# Designing a nanobody against TusB

The target is protein TusB from Gammaproteobacteria.

Target sequence: MTLHLVTASPFSSPALEQCLAQLGDKDGILLLEDGVYALNAPSWQRRLNALNQPVYVLQSDCLARGMGESPALFHSVDMASVVELTLEYNNSLTWT

Starting nanobody, numbered sequentially along its chain: EVQLVESGGGLVQAGGSLRLSCVASGILDESSLHAWYRQPPGNERDWVATILGDRLFYADSVKGRFTVSRDNAKNTLYLQMNSLEPEDTATYYCWDASNRIWGQGTLVTVSS

Backbone model:
Amino acid sequence: MTLHLVTASPFSSPALEQCLAQLGDKDGILLLEDGVYALNAPSWQRRLNALNQPVYVLQSDCLARGMGESPALFHSVDMASVVELTLEYNNSLTWT
Amino acid sequence: EVQLVESGGGLVQAGGSLRLSCVASGILDESSLHAWYRQPPGNERDWVATILGDRLFYADSVKGRFTVSRDNAKNTLYLQMNSLEPEDTATYYCWDASNRIWGQGTLVTVSS
Repeated sequence: MTLHLVTASPFSSPALEQCLAQLGDKDGILLLEDGVYALNAPSWQRRLNALNQPVYVLQSDCLARGMGESPALFHSVDMASVVELTLEYNNSLTWT
Repeated sequence: EVQLVESGGGLVQAGGSLRLSCVASGILDESSLHAWYRQPPGNERDWVATILGDRLFYADSVKGRFTVSRDNAKNTLYLQMNSLEPEDTATYYCWDASNRIWGQGTLVTVSS
């Protein structure tokens, strides 16, 4: 069980693509920093929504970028919840 | 294998300050999430502060009083605690998310 932290925009980096290529069945994805920009692309929203794995998004990073409410399909989390996720998973990887 | 060792705890009067250190035996990944937790006597462990890259996050109960930092040259995390209150009494732990390790904890007691 790996928690994947994706910090780079899919518009400027292959980070999210690379993350998906390594995604295990019991893994989770956390979008933070510029990684939250994936939610601005309907094609990325559809790909992420098709996953069986949970997708989390750091709420403060969306707000800092002027983004509206995330779709109900993605788990909006605060930093306290992010730290709890890092405790629940067996390890963490950061994709930039 | 990385190990984390907290230090700097002790007895301090309310209004006082302490600086906690968390020294890693190996290289800390600067892009990893590092956090401070505390466990008050008889209570559940509470999140205190997080450093992720150069970004800093704080629980509401400590915001404005505590500062987290990292010295990469020394592989050390710090927690500067100012304006301490009796409610800050707890064992303080550091957490490294990439290596998924805790320190042993350091006890902070704030007396009235």

All structures and changes in binding described here come from computation, not experiment.

1. What happens when the starting design, the first baseline, takes L52I, G53V, R55A and F57Y in CDR2? Its Leu52 grazes target Leu32 and Glu33, Gly53 has no steady contact, Arg55 forms salt bridges with target Glu33 and Asp61, and Phe57 rests on target Met79. Result: Predicted affinity rises sharply, and this candidate becomes the baseline. Tyr57 hydrogen-bonds to both acids and lies against target Leu58 and Met79, while Ile52 settles on target Leu32. Tyrosine plausibly suits this partly acidic, partly greasy patch, though the substitutions share the credit.

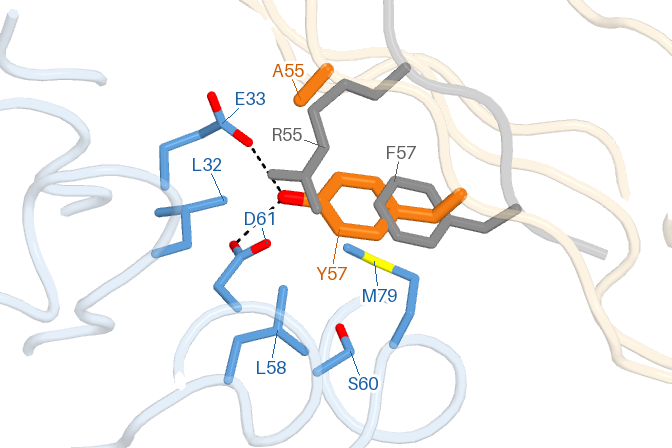
F57Y and R55A near target Glu33, Asp61 and Met79, with old side chains gray, new ones orange and target residues blue. Here and below, any dashes link polar atoms that lie close in one sampled model; the text goes by what most predictions agree on, which may be fewer bonds.

2. How do L33K and A35N fare in CDR1, where Leu33 touches target Leu5 and Ala35 touches target Val83? Result: Predicted affinity is far lower, and the baseline stays. No reliable binding pose emerges, possibly because polar groups are costly to bury against these hydrophobic residues.

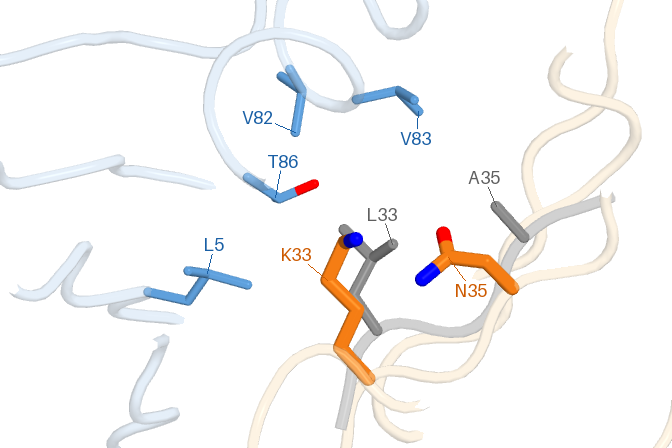
L33K and A35N near target Leu5 and Val83.

3. In CDR3, Trp95 hydrogen-bonds to target Thr86 and leans on Leu87, while binder Ala97 touches that same threonine. What do W95L and A97Y do? Result: The modelled interaction gets weaker, so neither is kept. Tyr97 bonds to the target backbone at Thr86 and Asn91, but Leu95 cannot supply tryptophan's hydrogen bond, and framework Tyr37 loses its bond to target Glu84. The losses apparently outweigh the gains.

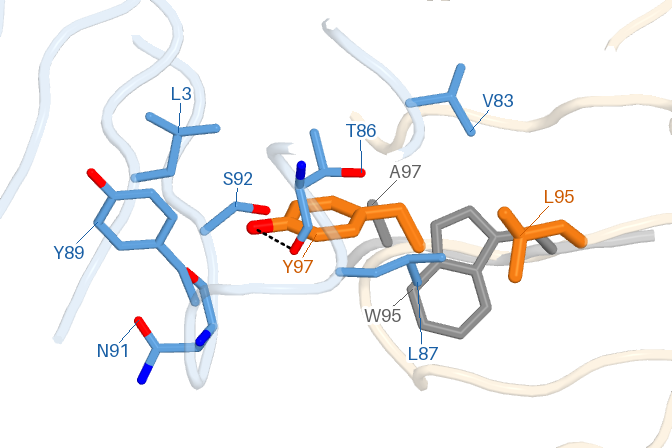
A97Y and W95L near target Thr86, Leu87 and Asn91.

4. What follows from S31Q and A35K in CDR1, given that Ser31 makes a backbone hydrogen bond with target Thr94 and Ala35 sits against target Val83? Result: The pair is predicted to destabilize the complex greatly and is dropped. No dependable pose is found. As in candidate 2, a larger, polar residue at position 35 may fit poorly, although neither candidate isolates it.

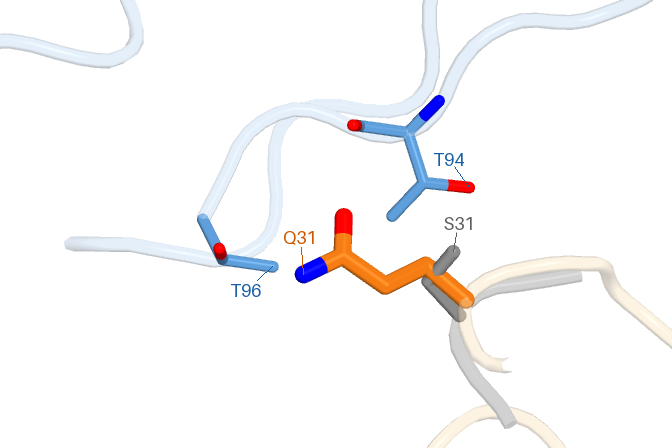
S31Q, overlaid on the baseline's pose, near target Thr94 and Thr96.

5. Binder Tyr57 bonds to target Glu33 and Asp61, and binder Ala97 touches target Thr86. What is the effect of Y57R and A97L? Result: Predicted affinity falls steeply, and the baseline stands. The binder cannot be placed with confidence, so contacts offer no explanation. Arginine's charge may be a poor replacement for tyrosine's ring and hydroxyl.

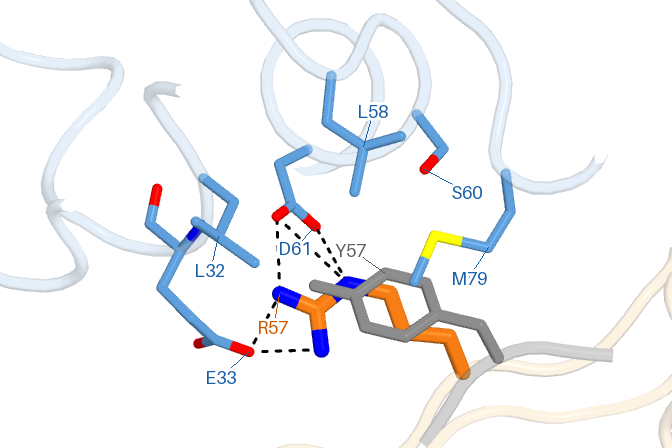
Y57R near target Glu33, Asp61 and Met79.

6. What comes of S31N and S32G in CDR1, where Ser31 holds target Thr94 and Ser32 has no steady partner? Result: Predicted affinity is higher, and both substitutions join the baseline. Asn31 keeps the backbone bond and packing with target Thr94, which Gly32 only brushes. The contacts hardly change; perhaps glycine lets the loop sit more comfortably.

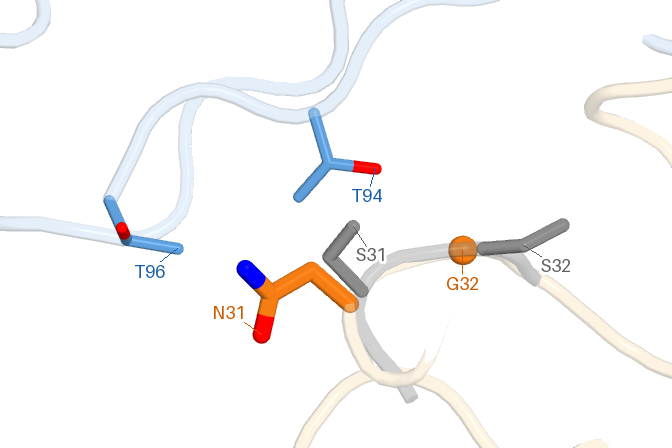
S31N and S32G near target Thr94 and Thr96.

7. In CDR2, Ala55 touches target Glu33, while Leu56 makes no lasting contact. How does the complex respond to A55R and L56T? Result: They are expected to reduce affinity and are set aside. Arg55 meets target Glu33 without a salt bridge and lies near target Arg65. Binder Asp54 also approaches that glutamate, and Tyr57 loses its bond to it. Repulsion between like charges may contribute.

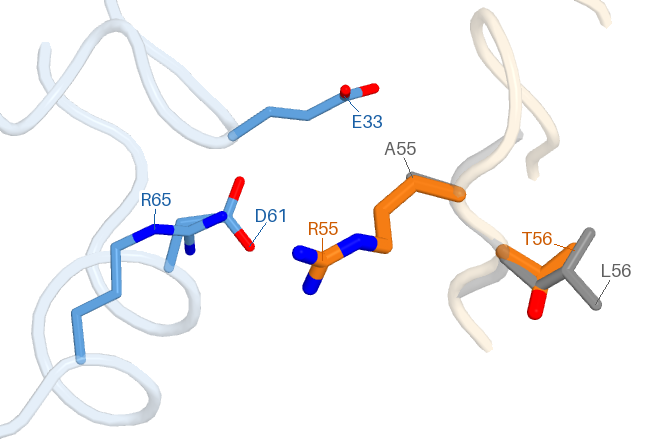
A55R and L56T near target Glu33, Asp61 and Arg65.

8. What about I52L in CDR2 with S98G in CDR3? Ile52 nestles against target Leu5 and Leu32, and Ser98 skims target Asn91 and Ser92. Result: Predicted affinity falls, leaving the baseline in place. Leu52 keeps its partners and adds target Thr7, but binder Ala35 parts from target Val83. Different branching or a looser CDR3 might shift the fit.

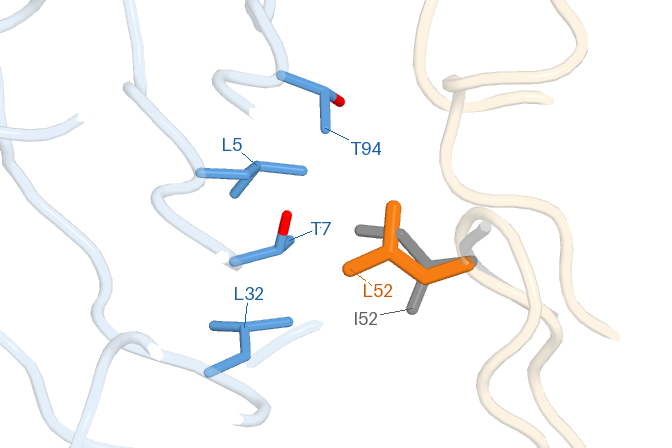
I52L near target Leu5, Thr7 and Leu32.

9. His34 in CDR1 has no steady target contact, and binder Ser98 lightly touches target Asn91 and Ser92. What do H34M and S98T bring? Result: The modelled interaction gets much stronger, making this the baseline. Neither new residue adds contacts. Elsewhere, Ile52 reaches target Thr94, Val53 reaches target Thr7, and Arg100 bonds to the backbone of target Thr86, while Asn31 leaves target Thr94. The benefit is probably indirect, through loop positioning.

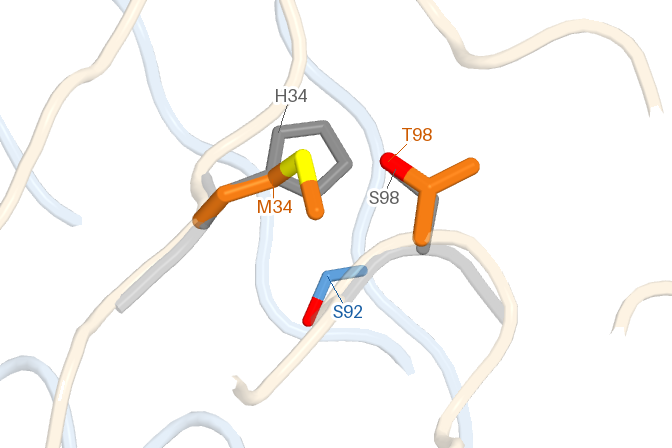
S98T and H34M, shown with target Ser92.

10. How do A55N and R100I compare with the baseline, whose Ala55 touches target Glu33 and whose CDR3 Arg100 bonds to the target backbone at Thr86, Leu87, Tyr89 and Asn90? Result: Predicted affinity is lower, and the pair is discarded. Asn55 gains a hydrogen bond to target Glu33, but Ile100 merely rests against target Tyr89, Asn90 and Asn91. Losing arginine's hydrogen-bond donors is the likely cost.

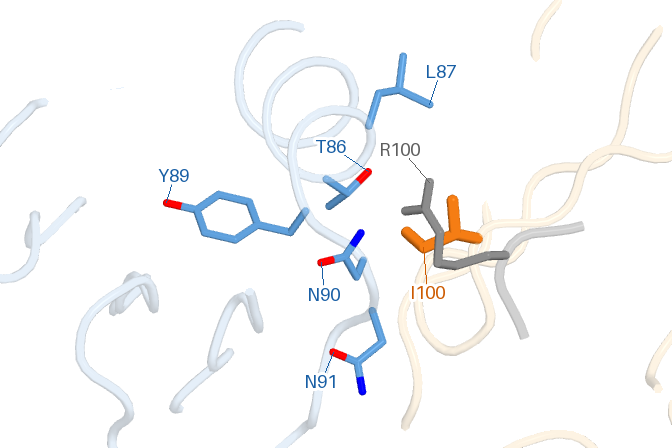
R100I near target Thr86, Tyr89 and Asn90.

11. Binder Ala55 lies beside target Glu33, and Tyr57 spans target Glu33, Leu58, Asp61 and Met79. Where do A55K and Y57N lead? Result: Predicted affinity falls a long way, so the baseline holds. Lys55 forms a salt bridge with target Asp61, but Asn57 retains only target Met79, and binder Tyr37 loses its bond to target Glu84. A charge pair seems unable to replace the tyrosine's contacts.

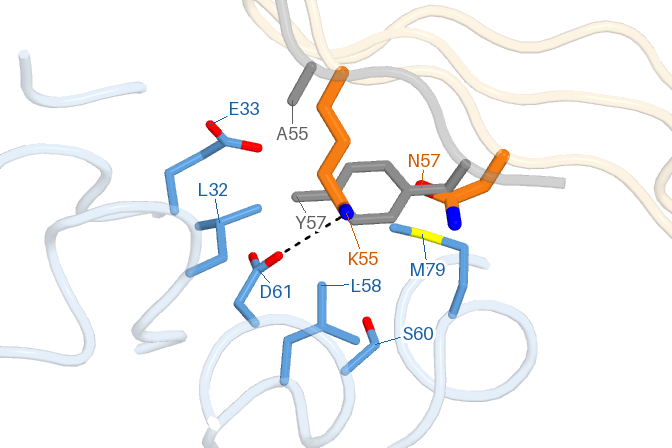
Y57N and A55K near target Glu33, Asp61 and Met79.

12. What if I52L, V53L, A97D and R100Q come together? Ile52 covers target Leu5, Thr7, Leu32 and Thr94, Val53 meets target Thr7, Ala97 meets target Thr86, and Arg100 grips the target backbone. Result: The set is expected to reduce affinity greatly and is not adopted. Leu52 keeps only target Leu32, and Gln100 bonds only to target Thr86. These losses probably outweigh additions such as Asp97's bond to target Ser92.

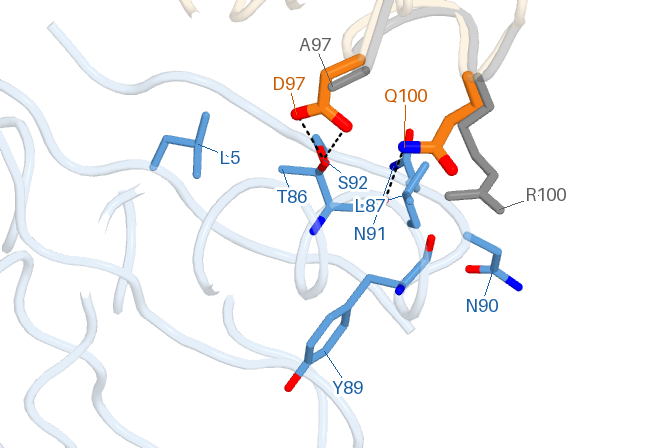
R100Q and A97D near target Thr86, Asn90 and Ser92.

13. Binder Asn31 touches target Thr96, Gly32 grazes target Thr94, Thr50 in CDR2 rests on target Met79, and Arg100 bonds to the target backbone. What do N31T, G32S, T50W and R100T change? Result: They are predicted to destabilize the complex, and the baseline remains. Trp50 spreads over target Met79, Val82, Val83 and Thr86, but binder Ala35, Tyr37 and Trp47 lose contacts on that helix, suggesting crowding. Thr100 bonds only to target Asn90.

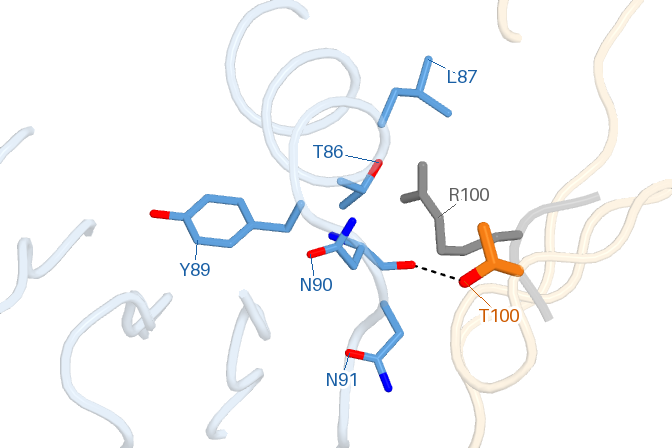
R100T near target Thr86, Tyr89 and Asn90.

14. How do G32L and W95T play out, with Gly32 just reaching target Thr94 and Trp95 engaging target Thr86 and Leu87? Result: The modelled interaction gets weaker, and both are left behind. Binder Leu32 finds no steady partner, while Thr95 lacks the hydrogen bond and scarcely reaches target Leu87. Threonine is probably too short to stand in for tryptophan.

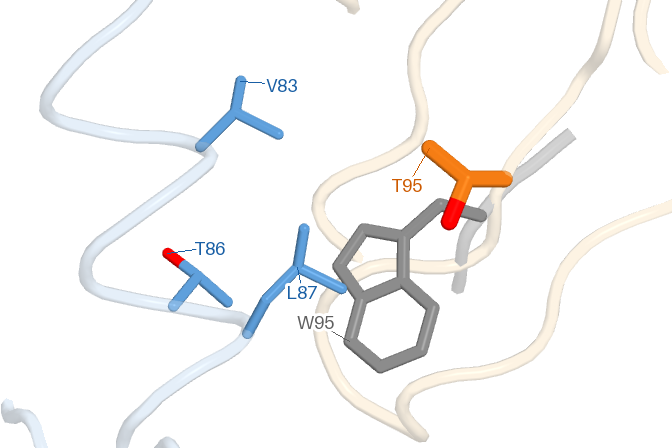
W95T near target Val83, Thr86 and Leu87.

15. What happens with N31A, G32T, T50S and W95E? The old residues meet target Thr96, Thr94 (faintly), Met79, and Thr86 with Leu87, respectively. Result: Predicted affinity is much lower, and the baseline is unchanged. Ala31 bonds through its backbone to target Thr94 and Ser50 keeps target Met79, but Glu95 hardly touches the helix. A charge beside target Val83 and Leu87 may compound the loss of the ring.

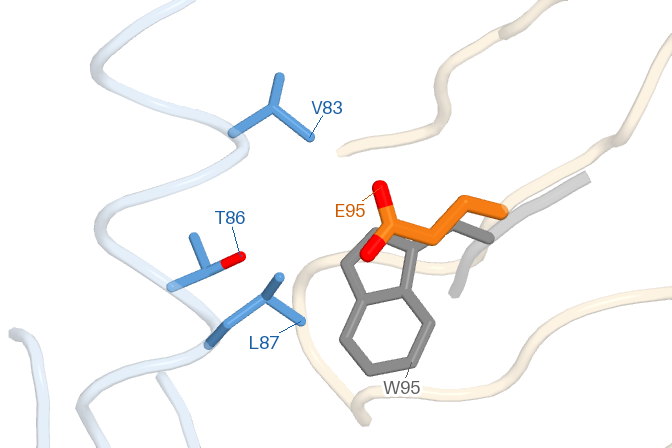
W95E near target Val83, Thr86 and Leu87.

16. Binder Met34 has no steady target partner, and Val53 lies against target Thr7. What do M34Q and V53T do? Result: Predicted affinity falls, so neither is retained. Thr53 trades that packing for a hydrogen bond to target Glu33, while Leu33 loses target Leu5 and Ile52 loses target Thr94. The more polar pair may reposition the loops at the expense of packing.

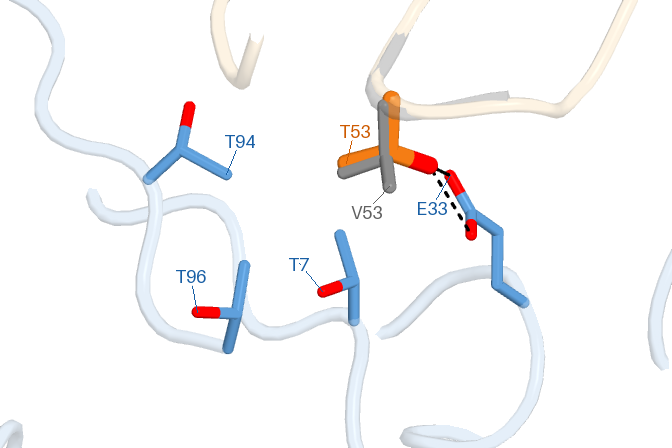
V53T near target Thr7 and Glu33.

The best design is candidate 9, with far higher predicted affinity than the start. It carries S31N, S32G, H34M, L52I, G53V, R55A, F57Y and S98T.

Final sequence: EVQLVESGGGLVQAGGSLRLSCVASGILDENGLMAWYRQPPGNERDWVATIIVDALYYADSVKGRFTVSRDNAKNTLYLQMNSLEPEDTATYYCWDATNRIWGQGTLVTVSS

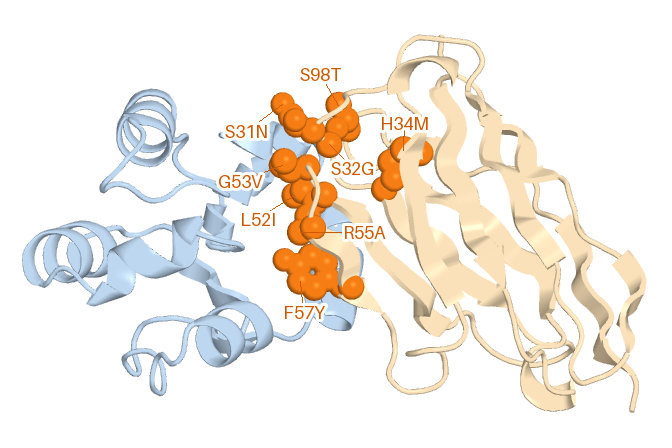
The final complex, with the target pale blue, the binder pale orange and side chains that differ from the start as orange spheres.

The predictions favor a binder that covers the target's helix from Met79 to Leu87 with small Ala35, Thr50 and Ala97 among aromatic Tyr37, Trp47, Trp95 and Trp102, while framework Arg45 pairs with target Glu84. They favor hydrophobic Leu33, Ile52 and Val53 against the patch formed by target Leu5, Thr7 and Leu32. The main polar anchors appear to be Tyr57, whose hydroxyl meets target Glu33 and Asp61, and Arg100, whose long side chain bonds to the target backbone. Binder Gly32, Met34 and Thr98 may help by shaping the loops.

The predictions disfavor large polar residues at binder positions 33 and 35, positive charge at 55 despite the nearby acids, and replacement of Tyr57, Trp95 or Arg100. Because every candidate combines substitutions, these preferences for individual positions remain inferences.